Designing an antibody Fv against an RNA polymerase alpha subunit C-terminal domain-containing protein

Target sequence: MRATLTREELFLLRTPVGNLPASRKLRRGCAQMGFRTLQEIMELGWGKLIHQQGFTYRWMNELTALLEQYQLLHLLQANPSADYR

Starting Fv, with VH and VL each numbered sequentially: VH: DVQLQESGPSLVKPSQTLSLTCSVTGDSITRDSWSWIRKFPGNRLEYMGYVNPFGSARYNPSLKSRISITRDTSKNQYYLDLNSVTTEDTATYYCANLRRDYWGQGTLVTVSA VL: DIVLTQSPATLSVTPGNSVSLSCRASQSVINLLHWYQQKSHESPRLLIKYATTRESGIPSRFSGSGSGTDFTLSINSVETEDFGMYFCQQLYSVHRTFGGGTKLEIK

Computed backbone of the complex, before any changes:
């Protein structure tokens, strides 16, 4: 069961990546793959994300570093959004 | 250079609350996540939990009814409170920023009558 | 909880020889696995992050491999300063877990 997100955490996930303290590589990869927000990435989860056209492990390392700073990395688990409240 | 230092009692009686402070110098605690980890006799490590940049904390499920992690950004400190301790809580306690690999030196806390 | 099983529990080696340490996860953690070293009376030190990426300042004789559930830390030509405990850690789940550790000791 996933922990309930705070309002601040939800705001972070919904903020366009271009407005986040994200690395240039993270921003560029998001744009190339068509992700505007972290929430869009979370909706895919790891299983679908690793098969996206344009995916690289270097981009993934930048994503995980940002998510680790906020301790939100677990949201990428397979089907993490499946209505567990 | 960023430094973390644990402080608090080295001896706590069973059923009491273990309270530790992590003092951070050389950087602000506000924009990152900060963790507590403990090492038991026998070299087993346990991740206890963290406080994130928004002041929200999440805990190891095995501890969640007994543990609280909080911070005071004006003092650049964060804290561990572990309630209702037993001798099984005897361990060396570390504060850490795991993302940046910053660790305190560790403090041994013994729980004994 | 995600259980990380490290083997062997103790590994005796003569300096100069190479070794491999195993970490197996109870479910896939993709590449979200770190390796730490802890020498006696010291705090843990990150060696390898994200399964394969050597942390800055870590000697090139350390390398990591694997993904999913099976991970290996390799030490090519062990030096006397390398003896101590080695832990894997997963960061896939809400809370991280550590393996039980491998003690690397002089033969």
């Amino acid at each position: 069961m996933r922990a309930t997100l705070t309002r601040e955490e939800l705001f972070l996930l919904r903020t366009p990546v271009g407005n986040l303290p994200a690395s240039r590589k993270l921003r560029r990869g998001c744009a190339q793959m068509g992700f505007r927000t972290l929430q869009e990435i979370m909706e895919l989860g790891w299983g679908k994300l690793i098969h996206q056209q344009g995916f690289t492990y270097r981009w993934m390392n930048e994503l995980t570093a940002l998510l680790e700073q906020y301790q939100l990395l677990h949201l990428l688990q397979a089907n993490p959004s499946a209505d567990y409240r | 250079d960023v430094q973390l230092q644990e402080s608090g009692p080295s001896l706590v009686k069973p059923s009491q609350t273990l309270s530790l402070t992590c003092s951070v110098t050389g950087d602000s605690i506000t924009r990152d996540s900060w963790s507590w980890i403990r090492k038991f006799p026998g070299n087993r490590l346990e991740y206890m939990g963290y406080v994130n940049p928004f002041g929200s904390a999440r805990y190891n499920p095995s501890l969640k009814s007994r543990i609280s992690i909080t911070r005071d950004t004006s003092k650049n400190q964060y804290y561990l409170d572990l309630n209702s301790v037993t001798t099984e809580d005897t361990a060396t306690y570390y504060c850490a920023n795991l993302r940046r690999d910053y660790w305190g030196q560790g403090t041994l806390v013994t729980v004994s009558a | 909880d995600i259980v990380l099983t490290q083997s062997p529990a103790t590994l005796s080696v003569t300096p100069g020889n190479s070794v491999s340490l195993s970490c197996r996860a109870s479910q896939s953690v993709i590449n979200l696995l770190h390796w730490y070293q802890q020498k006696s009376h010291e705090s843990p030190r990150l060696l390898i992050k994200y399964a394969t990426t050597r942390e800055s300042g870590i000697p090139s004789r350390f390398s990591g491999s694997g993904s999913g559930t099976d991970f290996t830390l390799s030490i090519n030509s062990v030096e006397t300063e390398d003896f101590g405990m080695y832990f894997c850690q997963q960061l896939y789940s809400v809370h991280r877990t550590f393996g039980g550790g491998t003690k690397l000791e002089i033969k």

All structures and outcomes here are computed predictions, and none has been checked by experiment.

1. Problem: What happens when the starting design takes VH S33Y in CDR-H1 and VH N52M in CDR-H2? Solution: The candidate comes out far behind in the prediction. In the start, S33 hydrogen-bonds to the backbone of target Q69 and rests against target Q71, while N52 hydrogen-bonds to target E9. The candidate cannot be placed reliably, so its contacts are unknown. Tyrosine may crowd the site, and methionine lacks asparagine's amide, but their effects cannot be separated. The start remains the parent.

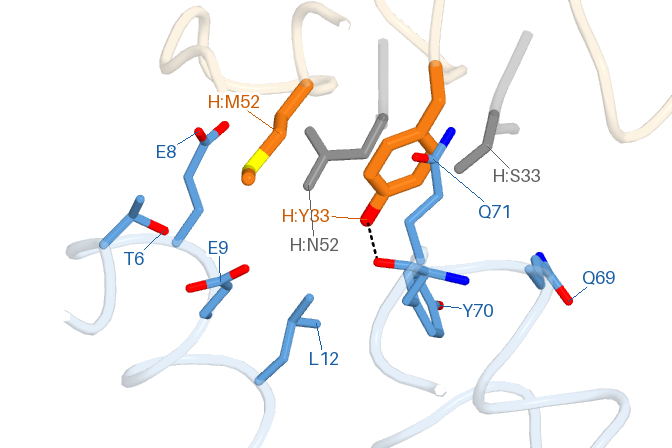
VH S33Y and N52M near target E9, Q69 and Q71, with old side chains in gray, new ones in orange and target residues in blue. Here and below, any dashes link polar atoms that lie close in one sampled model; the text counts only contacts that most of the models share.

2. Problem: How does CDR-L3 respond to VL V94N with VL R96K? Solution: Predicted affinity increases. Valine only lies against target H74, whereas asparagine adds a hydrogen bond to it. Position 96 trades a salt bridge with target E68 for a hydrogen bond to target Q71, and VL L91 eases away from target L73. The added polar pairing may help, though neither swap earns the credit alone. Both enter the parent.

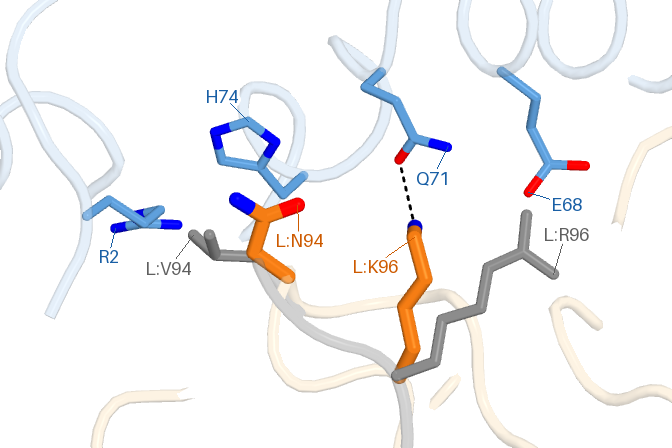
VL V94N and R96K with target E68, Q71 and H74.

3. Problem: What does VL K96F do at the same CDR-L3 site? Solution: Computed binding goes down. Phenylalanine touches target Q71 but cannot reproduce lysine's hydrogen bond. This spot, near an amide and acidic target E68, appears to prefer a polar side chain to a hydrophobic ring. K96 stays.

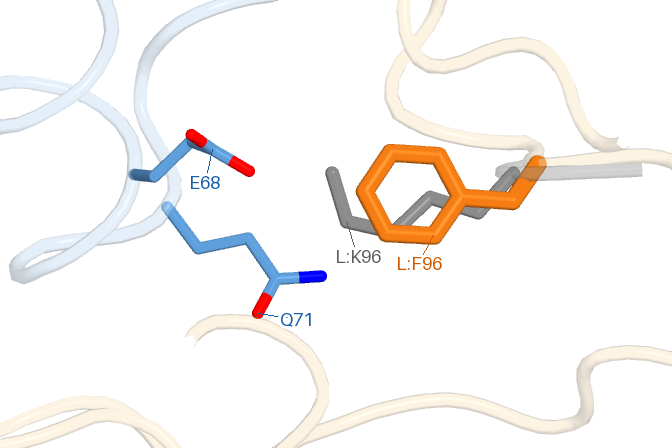
VL K96F with target E68 and Q71.

4. Problem: How does VH R99H, in CDR-H3, compare with the parent? Solution: Predicted affinity is about the same. Both side chains lie against target E68 and Q69. Arginine makes no salt bridge here, which may explain why a mostly neutral histidine serves as well. The parent keeps R99.

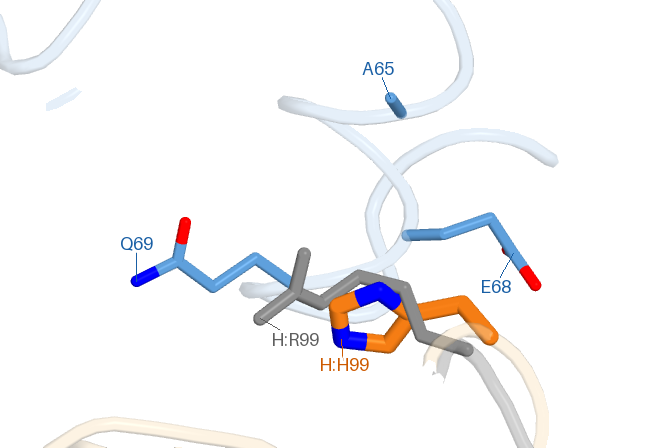
VH R99H with target A65, E68 and Q69.

5. Problem: What follows from VH Y50N in CDR-H2 together with VL H34K in CDR-L1? Solution: This candidate comes out ahead in the prediction. Tyrosine hydrogen-bonds to the backbone of target Q71, and the smaller asparagine bonds to its side chain instead. K34 forms a salt bridge with target E68, where histidine has no stable contact. Elsewhere, VH N52 gains contact with target Y70, VH R58 with target H74, and VL Y50 with the backbone of target N61, while the VH contacts from P53 to target Q69 and R58 to target T4 lapse. The benefit may lie in this broader resettling. Both swaps carry forward.

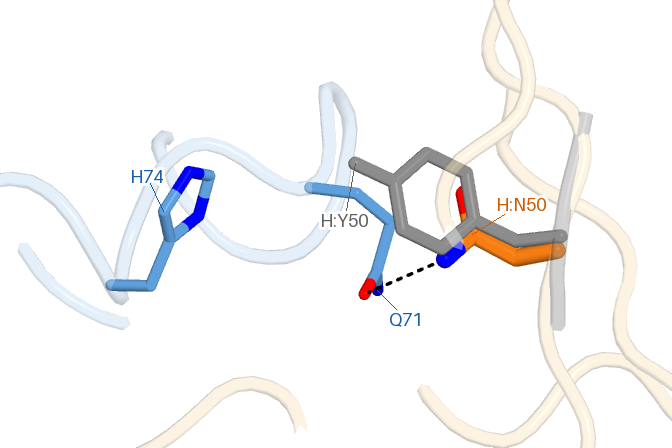
VH Y50N with target Q71 and H74.

6. Problem: Where does VL K34M leave the design? Solution: Computed binding holds roughly level. The salt bridge to target E68 disappears, as does VL Y50's hydrogen bond to target N61, and methionine finds no lasting partner. That bridge therefore seems an unlikely explanation for the previous gain. The parent retains K34.

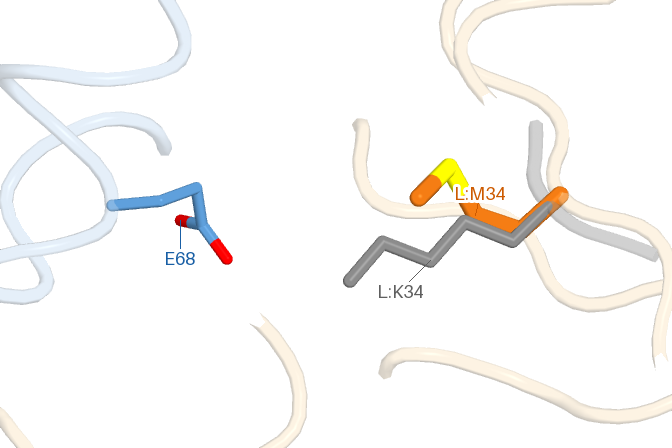
VL K34M with target E68.

7. Problem: What is the effect of VH L98R in CDR-H3 plus VL K96P in CDR-L3? Solution: Predicted affinity decreases sharply. Leucine only grazes target E68, and the arginine replacing it hydrogen-bonds to target Q71. Proline, however, gives up lysine's bond to Q71 and hardly reaches it. VL Y92 gains a bond to target W46, but contacts with target L12 and M60 are lost. Proline may distort the loop as well as removing a useful amine, though arginine could share the blame. Neither swap is kept.

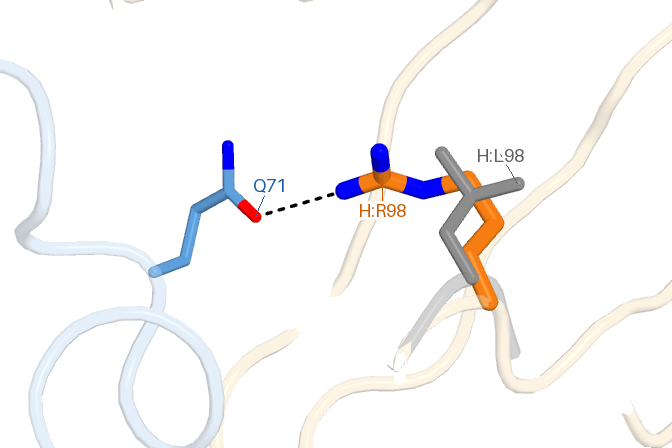
VH L98R with target Q71.

8. Problem: How does CDR-H3 fare with VH R99N? Solution: Computed binding goes up. Asparagine lets go of target Q69 but stays against target E68 and hydrogen-bonds to its backbone, which neither arginine nor histidine does. The salt bridge to E68 also passes from VL K34 to VL K96, which releases target Q71. The gain belongs to this single swap, probably because a short amide suits that backbone and lets its neighbors rearrange. N99 joins the parent.

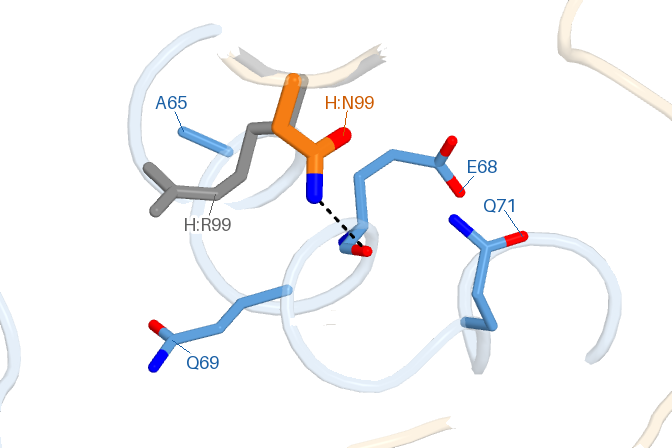
VH R99N with target A65, E68, Q69 and Q71.

9. Problem: What comes of VH N99D with VL S93V, in CDR-H3 and CDR-L3? Solution: The prediction puts this candidate far behind. In the parent, N99 bonds to the backbone of target E68, and S93 just brushes target H74 and Q77. No dependable binding geometry emerges after the swaps. Aspartate loses the hydrogen-bond donor and would put negative charge beside E68, a plausible cause, although valine may contribute. The parent stands.

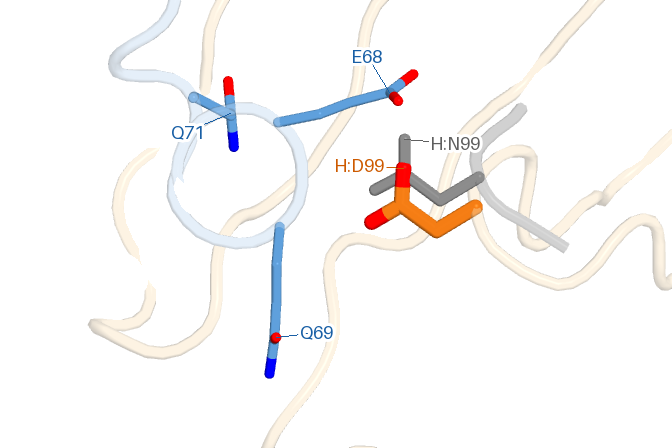
VH N99D with target E68, Q69 and Q71.

10. Problem: What does VL N94S mean for CDR-L3? Solution: Predicted affinity hardly moves. Asparagine's contact with target H74 gives way to hydrogen bonds from serine's side chain and backbone to target D83. A small polar residue here can apparently use either partner. N94 is retained.

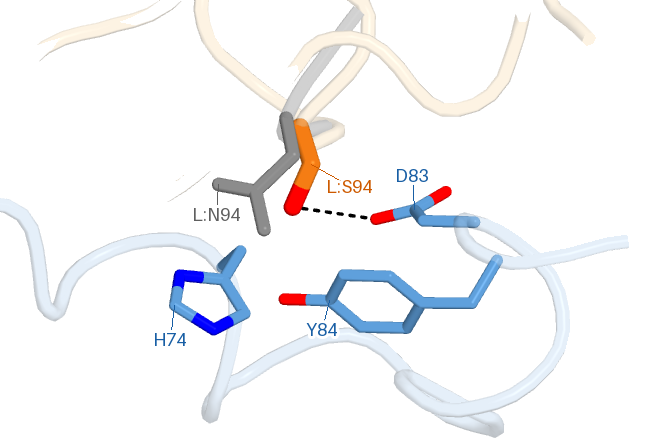
VL N94S with target H74, D83 and Y84.

11. Problem: How do VH R58M in CDR-H2 and VL L91A in CDR-L3 perform together? Solution: Computed binding goes down steeply. Methionine rests on target Q71, abandoning arginine's salt bridge to target E9 and its contact with target H74. Alanine, like leucine, only skims target E68 and L73. The Fv shifts on the target, and VH S33 loses its hydrogen bonds to target Q69, while VH N52 picks up Q71. That displacement may be the real cost, and either swap could cause it. Both are dropped.

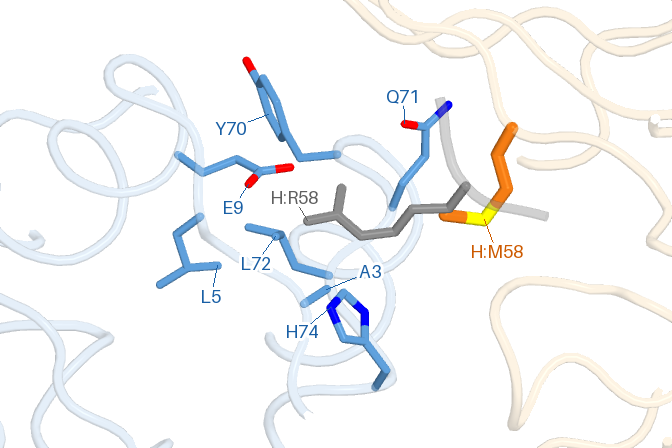
VH R58M with target E9, Q71 and H74.

12. Problem: What results from VH D32Q in CDR-H1 alongside VL S93H in CDR-L3? Solution: Predicted affinity decreases greatly. D32 lightly touches target Q69, and S93 target H74 and Q77, but neither replacement holds a contact. Those small losses explain little. More telling, VH R31 and S33 lose the bonds their backbones make to Q69, despite new VL contacts with target W46, A65 and E68. One or both original residues may support loop shape. The parent is unchanged.

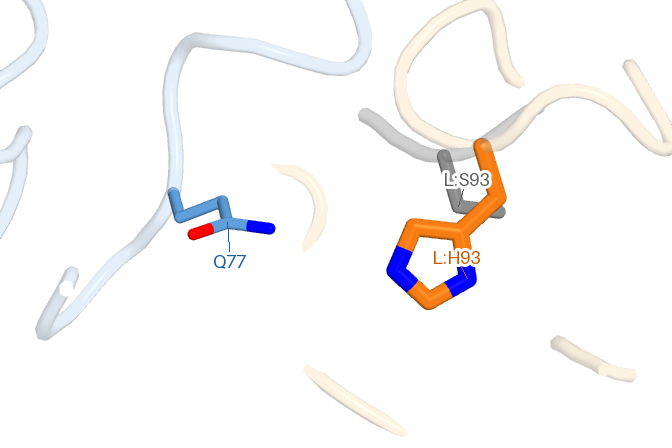
VL S93H with target Q77.

13. Problem: What do the adjacent CDR-L3 swaps VL L91E and Y92F bring? Solution: They come out far behind in the prediction. Where leucine makes only slight contact, glutamate presses against target E68, putting like charges together. Phenylalanine keeps tyrosine's contact with target W46 but loses target Q77 and, lacking the hydroxyl, the bond to the backbone of target A78. Contacts with target E9, L12 and M60 also thin out. Repulsion and the missing hydroxyl may both matter, and neither swap carries forward.

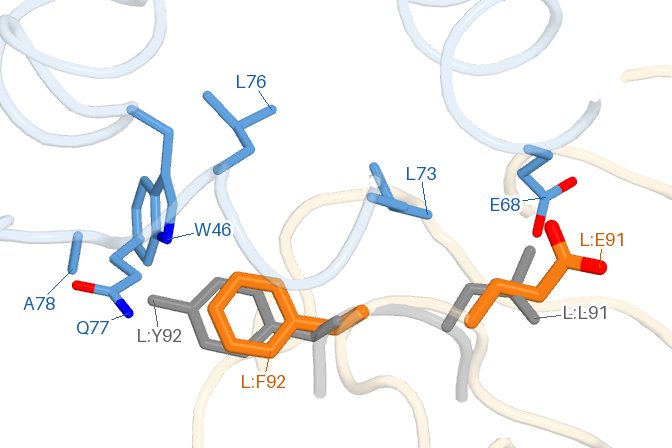
VL L91E and Y92F with target W46, E68, Q77 and A78.

14. Problem: How does the parent compare with a candidate bearing VH N99Y in CDR-H3 and VL N31L in CDR-L1? Solution: The candidate's computed binding is far lower. Tyrosine spreads over target A65, E68 and Q69 but forfeits the bond to E68's backbone. Leucine still lies against target Y57 and M60 but cannot bond to target N61. Other residues form new polar contacts with E68 and Q69, while VH N50 and N52 lose their bonds to target Q71 and Y70. Added bulk seems a poor substitute for well-placed amides, though neither swap is isolated. Both asparagines stay.

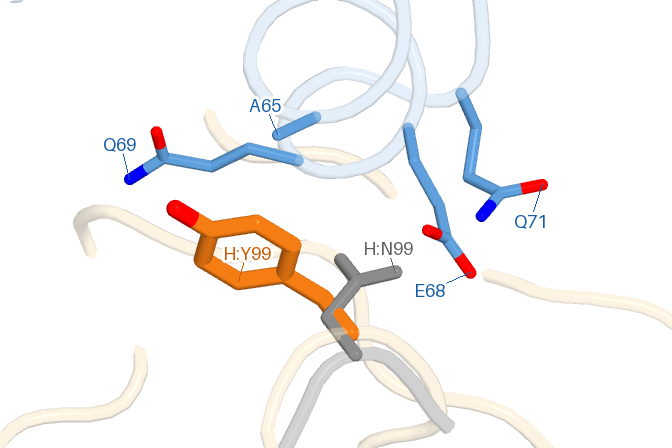
VH N99Y with target A65, E68, Q69 and Q71.

15. Problem: What about VH R58G in CDR-H2 with VL T53D in CDR-L2? Solution: The prediction is about even with the parent. Glycine surrenders the contacts with target E9 and H74, and VH N50 loses its bond to target Q71. Aspartate, like threonine, scarcely meets target N61. Unless aspartate compensates in some unseen way, R58's salt bridge looks dispensable, suggesting that candidate 11 suffers from methionine itself or from VL L91A. The swaps are not adopted.

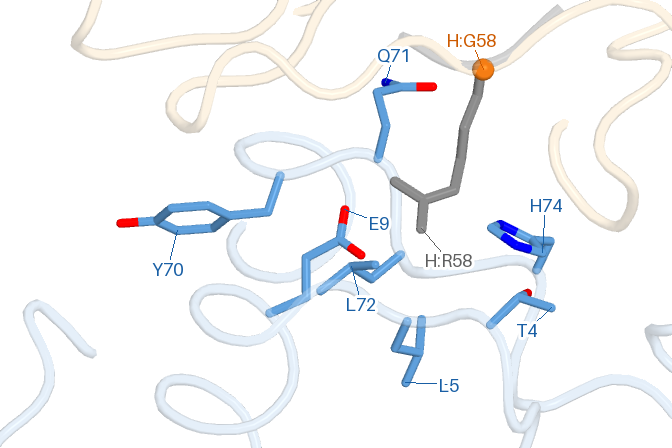
VH R58G with target E9, Q71 and H74.

The best design overall is candidate 8, carrying VH Y50N and R99N with VL H34K, V94N and R96K. Its predicted affinity is far above the start's, and its interface is modelled with confidence.

Final sequences: VH: DVQLQESGPSLVKPSQTLSLTCSVTGDSITRDSWSWIRKFPGNRLEYMGNVNPFGSARYNPSLKSRISITRDTSKNQYYLDLNSVTTEDTATYYCANLNRDYWGQGTLVTVSA VL: DIVLTQSPATLSVTPGNSVSLSCRASQSVINLLKWYQQKSHESPRLLIKYATTRESGIPSRFSGSGSGTDFTLSINSVETEDFGMYFCQQLYSNHKTFGGGTKLEIK

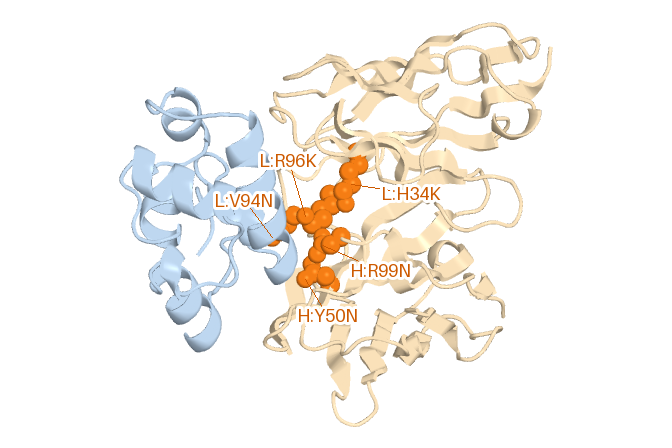
The final complex, with the target in pale blue, the Fv in pale orange and side chains that differ from the start as orange spheres.

What does this target want? The predictions favor a polar center around target E68 to Q71: a short amide at VH 99 for E68's backbone, lysine at VL 96 for its charge, and an undisturbed VH 31 to 33 stretch against Q69. The favored design also sets asparagines at VH 50 and 52 beside target Q71, Y70 and E9. Hydrophobic contacts flank this center, with VH F54 on target L12 and Y70, and VL I30, L32 and Y92 on target W46, although their individual contributions remain untested. Asparagine or serine serves at VL 94, and the salt bridges from VL 34 and VH 58 appear optional.

The predictions argue against phenylalanine at VL 96. Less firmly, because the evidence comes from paired swaps, they disfavor acids beside target E68, proline at VL 96, bulk at VH 33, and removing the hydrogen-bonding groups of VH N52, VH N99, VL N31 and VL Y92.